# Editing a minibinder against a STAS domain-containing protein

The target is a STAS domain-containing protein from Streptomycetaceae.

Target sequence: MEQRESTMSRPDHTHEDGGSAPDPWALPAYLPPGGTRSFADRATLRLAARGTDGAVAVITGEVDATCAADLERCLIAAVRAHPEGLELDLSGVTFFDCSGLNALLEARTFDGHGGRNLTIKVMSPRVARVLDLTETRALLTRCR

Starting minibinder: MDAEEKAERLRELLAQLDDEEARFLAELFFNFYRDPRRRKSRRSRNQRIILRRLYKATLRALAKTGGGERFVDEIERVIREIFEELFREA

Folding the sequences together gives this model.
């Protein structure tokens, strides 16, 4: 029996170089329910079960370009692991910029094939402001 | 003018801007522009959408702040140059 451990291909590479170390894609992106991942002491992702269906990803701290790619990969893995839905609790996010927004948008569309599997349930004022100013709030909330 | 010079000039001009929303938008745009290298140089469709929306929102906010002042016009000019560079590389 074969497992395709196909992580995403990285087309770039040569080897890993570019000068600065890439994100820690060497670490597994998948978190089981109850798992926690810290990103460079700036942000934390915790995954929790949501009743019998789905999961909630609780993100706290500062989300910017230093951690957004790692966060994105973890969110994609979580969306894949929870096809019935992944809710985001962003109420503890104290800093958020367009790198963080991009991570959410990529995770939303990378694996969600029209199902809209990723939804923000609650968000901090900072997150809300970024979403409103960029007109992305409807895309990332259950706006029916 | 290269990316470092634009960044420094924009920072100086933003310090003079009283309108908090316009400053917030311009800083969001600048921070997103300044860090494309962490994701290699290609921009995804989402990144381009975000940049276009930030650009329009920032220009609208600047227009409401007080068009005609030199430093506001200069902020707008720098932002237009950055936007054009980013989309030319598509």
């Amino acid at each position: 029996m074969e497992q395709r451990e196909s992580t995403m291909s990285r087309p770039d590479h040569t080897h890993e170089d570019g000068g600065s170390a890439p994100d820690p894609w060497a670490l597994p992106a998948y978190l089981p329910p109850g798992g926690t991942r810290s990103f460079a002491d700036r942000a934390t992702l915790r995954l929790a079960a949501r009743g019998t269906d789905g999961a909630v990803a609780v993100i706290t701290g500062e989300v910017d370009a230093t951690c957004a790619a790692d966060l994105e990969r973890c969110l994609i893995a979580a969306v894949r692991a929870h096809p019935e839905g992944l809710e985001l609790d962003l109420s503890g996010v104290t800093f958020f910029d367009c790198s963080g927004l991009n991570a959410l948008l990529e995770a939303r569309t990378f694996d969600g094939h029209g199902g809209r599997n990723l939804t923000i349930k609650v968000m901090s004022p900072r997150v809300a402001r970024v979403l409103d100013l960029t007109e992305t709030r409807a895309l990332l909330t259950r706006c029916r | 003018m290269d990316a470092e010079e634009k960044a420094e000039r924009l920072r100086e001009l933003l310090a003079q801007l009283d309108d908090e929303e316009a400053r917030f938008l311009a800083e969001l745009f600048f921070n997103f522009y300044r860090d494309p290298r962490r994701r290699k140089s290609r921009r995804s469709r989402n990144q381009r959408i975000i940049l276009r929306r930030l650009y329009k929102a920032t220009l609208r906010a600047l227009a409401k702040t007080g068009g005609g002042e030199r430093f506001v016009d200069e902020i707008e000019r720098v932002i237009r140059e950055i936007f054009e560079e980013l989309f030319r590389e598509a």

Every structure and effect described here is predicted, and none rests on a binding measurement.

## Trial 1: lysine at 28, leucine at 50, phenylalanine at 53

Scoring lysine in place of Leu28, leucine in place of Ile50 and phenylalanine in place of Arg53 suggests far poorer predicted binding. The variant cannot be placed reliably on the target.

Originally, Leu28 in the binder's second helix lies against target Asp97 and Val130. In the third helix, Ile50 nestles among target Cys98, Leu101, Asn102 and Leu105, while Arg53 hydrogen-bonds to the backbone of target Thr134 and Glu135. Any of the edits could be responsible, and the starting design is kept.

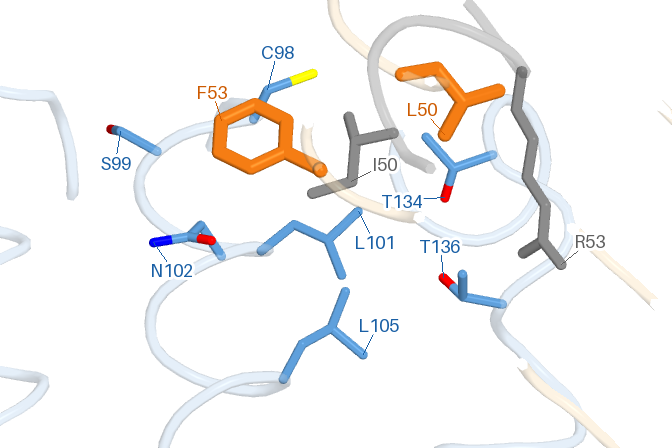
Leucine in place of Ile50 and phenylalanine in place of Arg53 near target Cys98, Leu101, Leu105 and Thr134, with old side chains gray, new ones orange and target residues blue. Throughout, dashed lines are the polar contacts of just the one model drawn; a bond that most other predictions lack is treated as absent in the text.

## Trial 2: tryptophan at 35

If the binder is given tryptophan in place of Asp35, it is predicted to bind better. The aspartate, in a loop, only grazes target Ala65, whereas tryptophan spreads over Ala65, Ser99 and Asn102. Its broad ring probably buries surface that a short, charged side chain leaves exposed, outweighing a lost contact between binder Leu28 and target Val130. This becomes the best design so far, on which the following trials build.

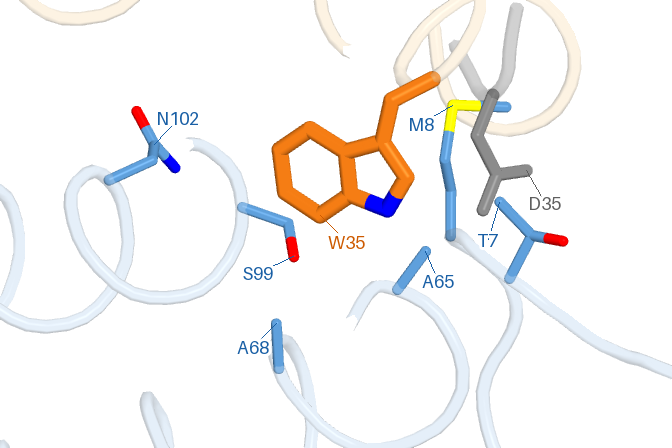
Tryptophan in place of Asp35, with target Ala65, Ala68, Ser99 and Asn102.

## Trial 3: arginine at 50

With arginine in place of Ile50, modelled binding drops sharply, and no credible complex emerges. The patch around target Cys98, Leu101 and Leu105 is largely nonpolar, so a long, charged side chain plausibly suits it much less than isoleucine does. The edit is dropped.

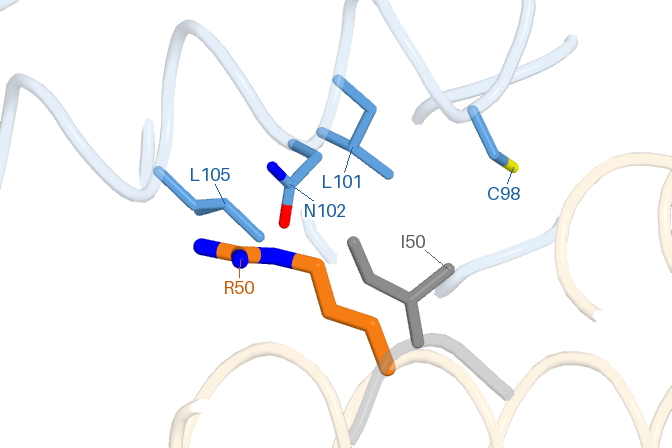
Arginine in place of Ile50, overlaid on the earlier pose beside target Cys98, Leu101, Asn102 and Leu105.

## Trial 4: arginine at 46

With arginine in place of Asn46, the binder is predicted to fall far short of the best design so far. The asparagine, in the third helix, touches target Leu105 and hydrogen-bonds to Glu106. Arginine reaches target Leu105 and Leu139, but gives up that bond and approaches target Arg108. The binder shifts, and its Ser44 also loses a hydrogen bond to target Glu106. Charge repulsion and the lost bonds are likely causes, and Asn46 stays.

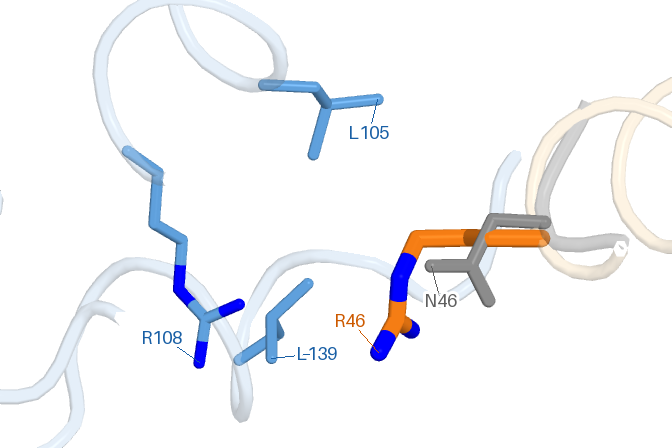
Arginine in place of Asn46 near target Leu105, Arg108 and Leu139, with the old binder overlaid on the new pose.

## Trial 5: lysine at 20, arginine at 25, aspartate at 46

Under lysine in place of Glu20, arginine in place of Leu25 and aspartate in place of Asn46, predicted affinity falls steeply. No dependable pose is found, and the edits are discarded.

Each has a plausible cost. Lysine reverses the charge that pairs with target Arg129, arginine replaces a nonpolar partner of target Leu133, and aspartate brings negative charge toward target Glu106.

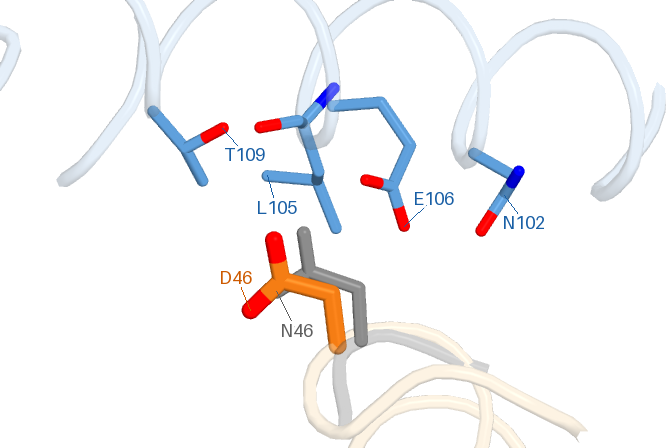
Aspartate in place of Asn46, overlaid on the earlier pose near target Leu105, Glu106 and Thr109.

## Trial 6: tyrosine at 25, leucine at 35, valine at 39

The change is tyrosine in place of Leu25, leucine in place of Trp35 and valine in place of Arg39, and the computed verdict is destabilizing for binding. Tyrosine still meets target Leu133, and loop position 39 makes no lasting contact either way. Leucine at 35 keeps target Ser99 and Asn102 but trades Ala65 for Cys98. The pose moves, and binder Ser44 loses its bond to target Glu106. Losing the large ring may contribute, though it is not tested alone. None of the edits is kept.

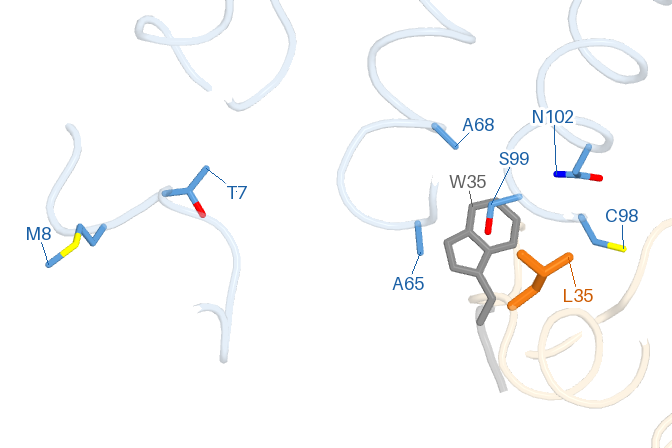
Leucine in place of Trp35, with target Ala65, Cys98, Ser99 and Asn102.

## Trial 7: arginine at 21, methionine at 28, histidine at 35

Scoring arginine in place of Glu21, methionine in place of Leu28 and histidine in place of Trp35 suggests much poorer modelled binding. Position 21 is marginal before and after. In a shifted pose, methionine exchanges target Asp97 for Cys98 and Val130, while histidine merely brushes target Ser99 and Asn102. The smaller, more polar ring seems a poor substitute for tryptophan, although the other edits may share the cost. The set is rejected.

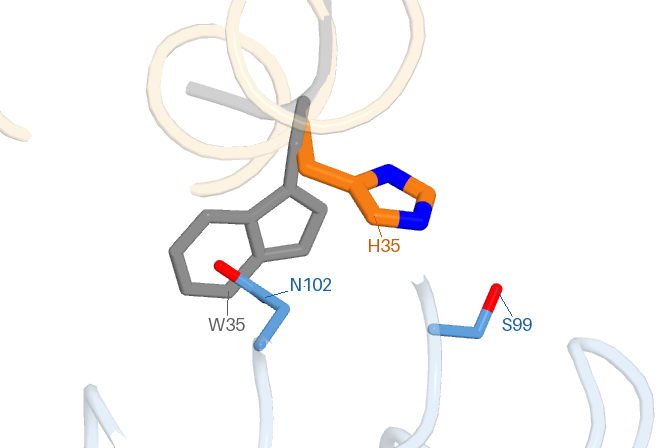
Histidine in place of Trp35 near target Ser99 and Asn102, with the old binder overlaid on the new pose.

## Trial 8: glutamine at 54

If the binder is given glutamine in place of Leu54, it is expected to bind far worse. The leucine, in the third helix, rests against target Cys98 and Thr134, while the variant has no trustworthy pose. Burying an amide without hydrogen-bond partners is costly, which may be the trouble here. Leu54 remains.

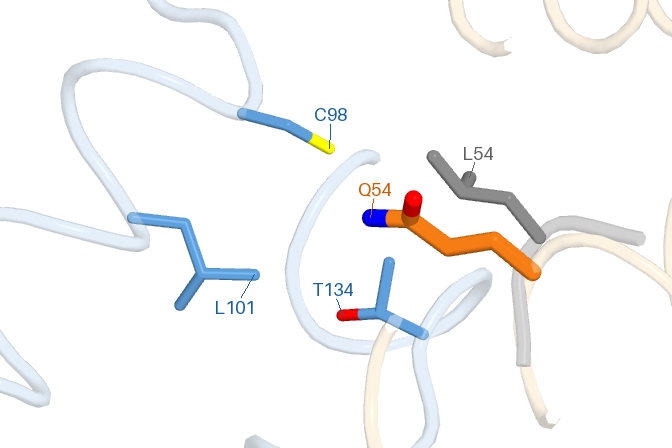
Glutamine in place of Leu54, overlaid on the earlier pose beside target Cys98, Leu101 and Thr134.

## Trial 9: valine at 32

With valine in place of Phe32, modelled binding drops. The phenylalanine extends from the second helix to target Cys98, Ser99 and Asn102. Valine appears too short to reach them and holds no consistent contact. The pose also shifts, separating binder Trp35 from target Ala65. Phe32 is retained.

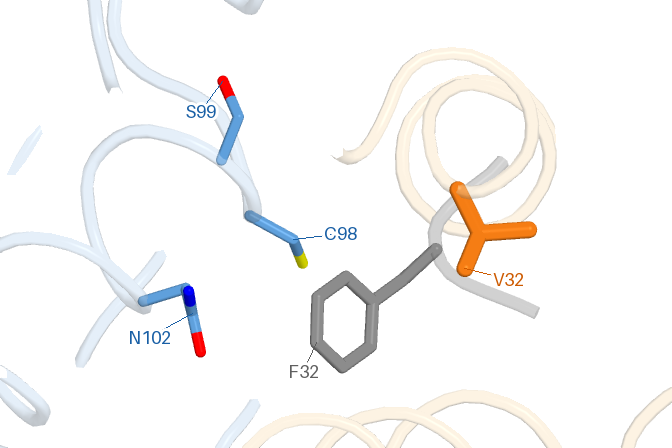
Valine in place of Phe32, with target Cys98, Ser99 and Asn102.

## Trial 10: lysine at 39

With lysine in place of Arg39, the binder appears to roughly match the best design so far in predicted binding. Neither side chain engages the target consistently, and the loop keeps its positive charge. With no clear gain, the edit is not adopted.

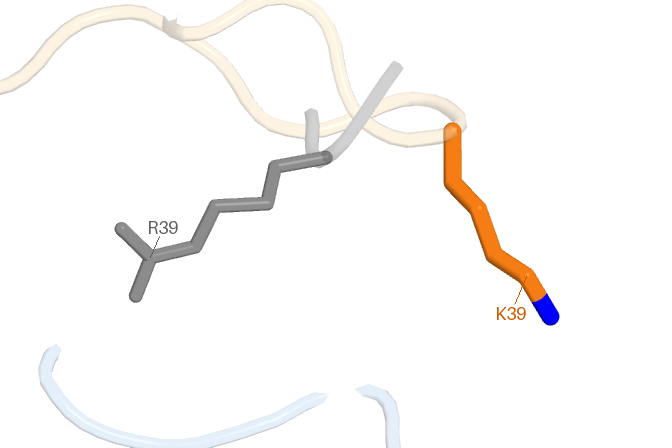
Lysine in place of Arg39, with the old binder overlaid on the new pose and no target residue near enough to draw.

## Trial 11: lysine at 39, valine at 50, glutamine at 53

Under lysine in place of Arg39, valine in place of Ile50 and glutamine in place of Arg53, expected affinity goes far down. Valine retains only target Leu101 from isoleucine's patch. Glutamine skims target Thr134 and Glu135 without arginine's hydrogen bonds to their backbone. Since the lysine is neutral alone, suspicion falls on the two shortened side chains. The variant is set aside.

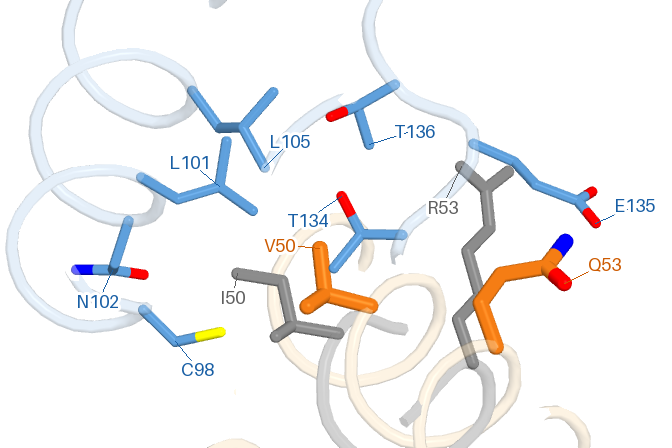
Valine in place of Ile50 and glutamine in place of Arg53, with target Leu101, Leu105, Thr134 and Glu135.

## Trial 12: valine at 50

The change is valine in place of Ile50, alone, and the computed verdict is strongly destabilizing for binding. No convincing pose results. Valine is just one carbon smaller, so this design seems to depend on close filling of the space between target Cys98 and Leu105. The edit is not carried forward.

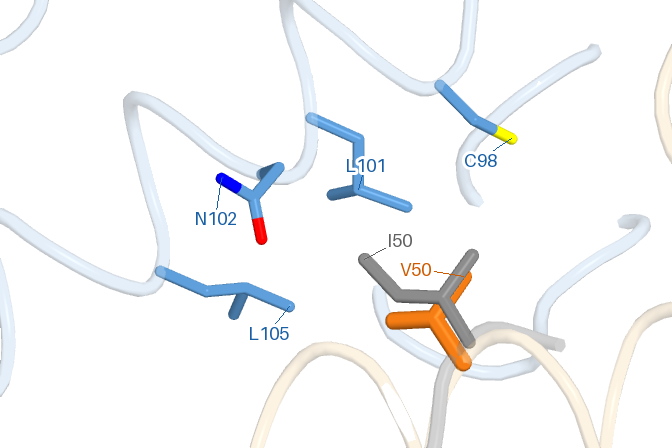
Valine in place of Ile50, overlaid on the earlier pose beside target Cys98, Leu101, Asn102 and Leu105.

## Trial 13: aspartate at 20 and 35, valine at 50

Scoring aspartate in place of Glu20, aspartate in place of Trp35 and valine in place of Ile50 suggests far poorer predicted binding. The binder's placement is uncertain. The edits shorten the partner of target Arg129, undo the tryptophan's gain and include a valine that is damaging alone. All are dropped.

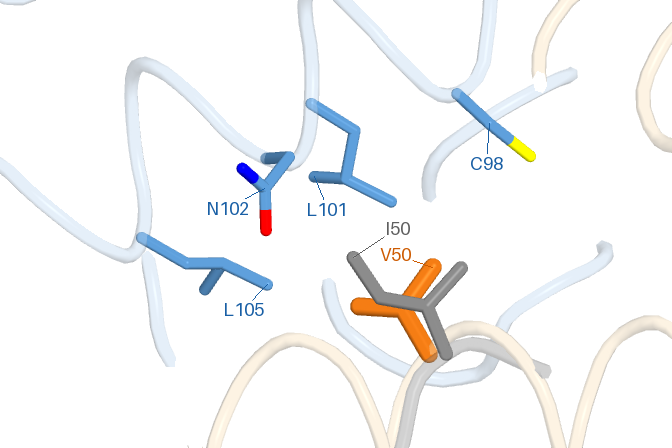
Valine in place of Ile50, with target Cys98, Leu101, Asn102 and Leu105.

## Trial 14: glycine at 24

If the binder is given glycine in place of Phe24, it is predicted to bind worse. The ring, on the second helix, lies against target Arg126, Arg129 and Leu133. Glycine scarcely reaches Arg129, and binder Glu20 loses its salt bridge to that residue. Lost nonpolar surface is a likely cause, and glycine may also loosen the helix. Phe24 stays.

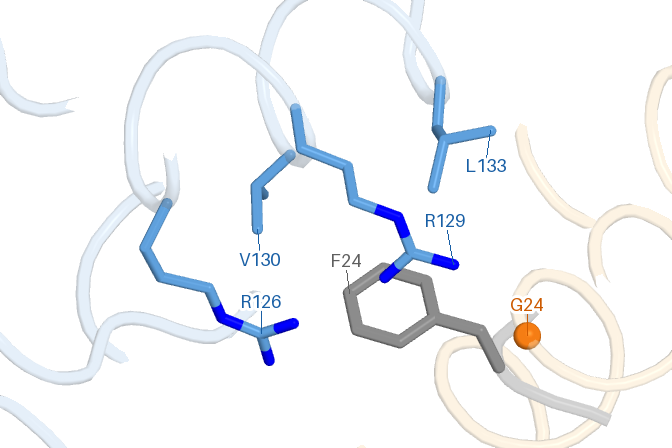
Glycine in place of Phe24, with target Arg126, Arg129, Val130 and Leu133.

## Trial 15: aspartate at 21, tryptophan at 32, phenylalanine at 54

With aspartate in place of Glu21, tryptophan in place of Phe32 and phenylalanine in place of Leu54, modelled binding drops heavily. Glu21 has only slight contact with target Arg129, but Phe32 and Leu54 both adjoin target Cys98. Enlarging both may crowd that spot, though there is no reliable structure to confirm it. The edits are discarded.

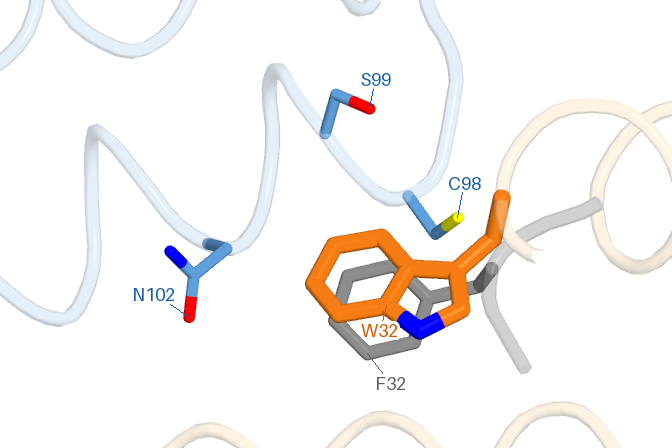
Tryptophan in place of Phe32, with target Cys98, Ser99 and Asn102.

## Trial 16: serine at 35, lysine at 38, valine at 50

With serine in place of Trp35, lysine in place of Arg38 and valine in place of Ile50, the binder is predicted to trail the best design so far badly. It finds no well-defined pose. Serine cannot cover tryptophan's footprint, and Arg38 has no persistent target contact to lose here. The valine alone could account for the result. Nothing is kept.

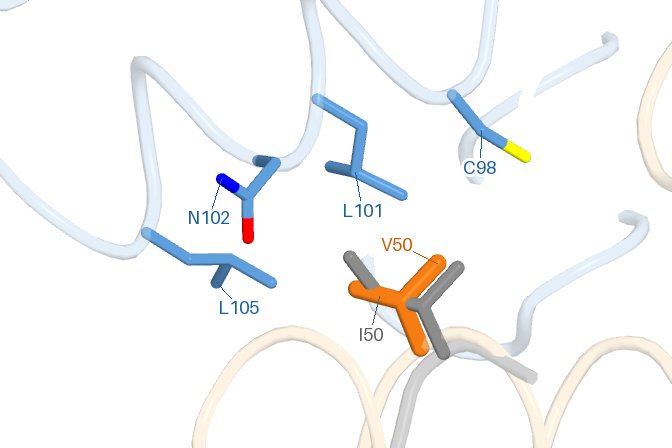
Valine in place of Ile50, beside target Cys98, Leu101, Asn102 and Leu105.

## Trial 17: leucine at 24

Under leucine in place of Phe24, predicted affinity holds about steady. Leucine loses target Arg126 but keeps Arg129 and Leu133. As the pose adjusts, binder Glu21 meets target Leu133, binder Leu28 meets target Cys98, and binder Asn46 hydrogen-bonds to target Thr109. Taken with the glycine result, this suggests that nonpolar bulk matters more here than aromaticity. The best design so far is unchanged.

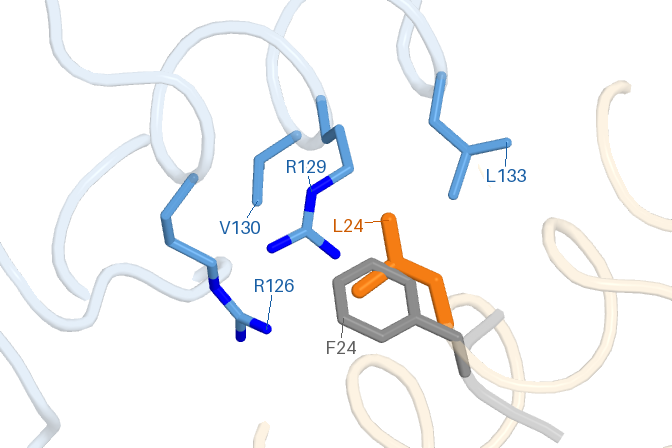
Leucine in place of Phe24, with target Arg126, Arg129, Val130 and Leu133.

## Trial 18: tyrosine at 24 and 50, glutamine at 53

The change is tyrosine in place of Phe24, tyrosine in place of Ile50 and glutamine in place of Arg53, and the computed verdict is strongly destabilizing for binding. The complex cannot be modelled with confidence. Tyrosine may be too large for the patch around target Leu101, but the added hydroxyl at 24 and the loss of arginine could also matter. The set is rejected.

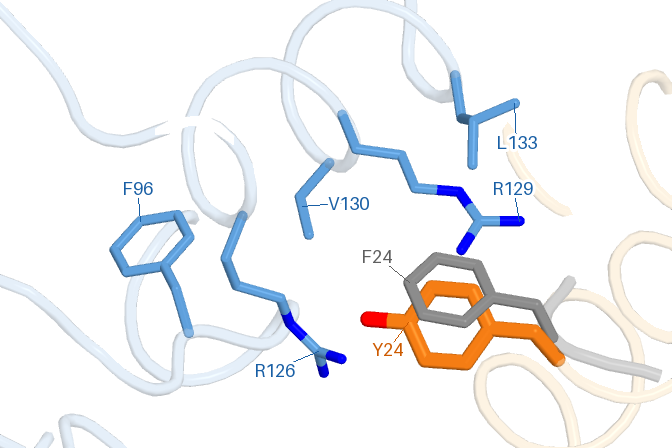
Tyrosine in place of Phe24, overlaid on the earlier pose near target Phe96, Arg126, Arg129 and Leu133.

## Trial 19: alanine at 10, phenylalanine at 49, valine at 50

Scoring alanine in place of Leu10, phenylalanine in place of Ile49 and valine in place of Ile50 suggests better predicted binding, and all three are kept.

Position 10, in the first helix, has no regular target contact before or after. Ile49 has none either, but phenylalanine reaches target Leu105, Thr136 and Leu139. Valine holds target Cys98 and Leu101 while giving up Asn102 and Leu105. Elsewhere, binder Phe24 gains target Val130, binder Leu28 gains target Cys98 and binder Asn46 bonds to target Thr109, while binder Arg53 loses its hydrogen bonds to the target backbone.

Valine alone is strongly unfavorable, so its effect evidently depends on context. The neighboring ring may compensate by covering target Leu105, but neither it nor the alanine is tested separately.

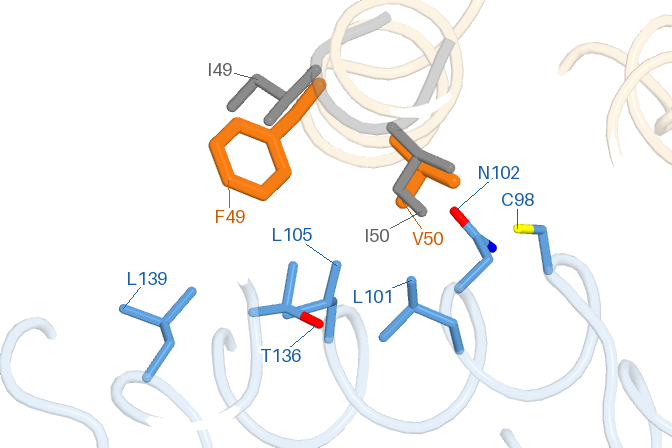
Phenylalanine in place of Ile49 and valine in place of Ile50, with target Cys98, Leu101, Leu105, Thr136 and Leu139.

## The resulting design

The best design overall carries Ala10, Trp35, Phe49 and Val50. It is predicted to bind far better than the starting design, with a confidently modelled interface.

Final sequence: MDAEEKAERARELLAQLDDEEARFLAELFFNFYRWPRRRKSRRSRNQRFVLRRLYKATLRALAKTGGGERFVDEIERVIREIFEELFREA

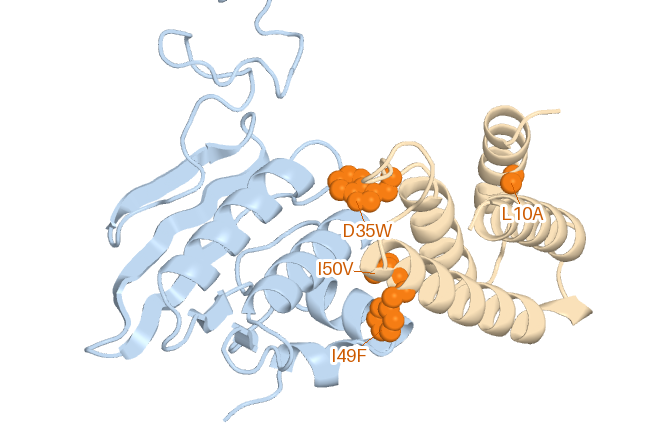
The final complex, with the target pale blue, the binder pale orange and the side chains that differ from the start as orange spheres.

## What this target wants from a binder

The predictions favor close nonpolar packing around target Cys98, Leu101 and Leu105. Binder Leu28, Phe32 and Leu54 converge on Cys98, and Trp35 extends the interface toward target Ala65 and Ser99. Position 50 favors a branched nonpolar side chain: isoleucine, or valine when accompanied by Phe49 and Ala10. Near target Leu133, binder position 24 needs bulk, from phenylalanine or leucine, with Leu25 alongside.

Complementary polar contacts complete the final model. Binder Glu20 pairs with target Arg129, binder Arg38 with target Glu72 and Glu106, and binder Arg53 with target Glu135. Binder Ser44 and Asn46 hydrogen-bond to target Glu106 and Thr109, respectively.

The predictions disfavor arginine at binder positions 46 and 50, glutamine at 54, and small side chains at 24, 32 and 35. Shortening position 50 without other changes is also best avoided.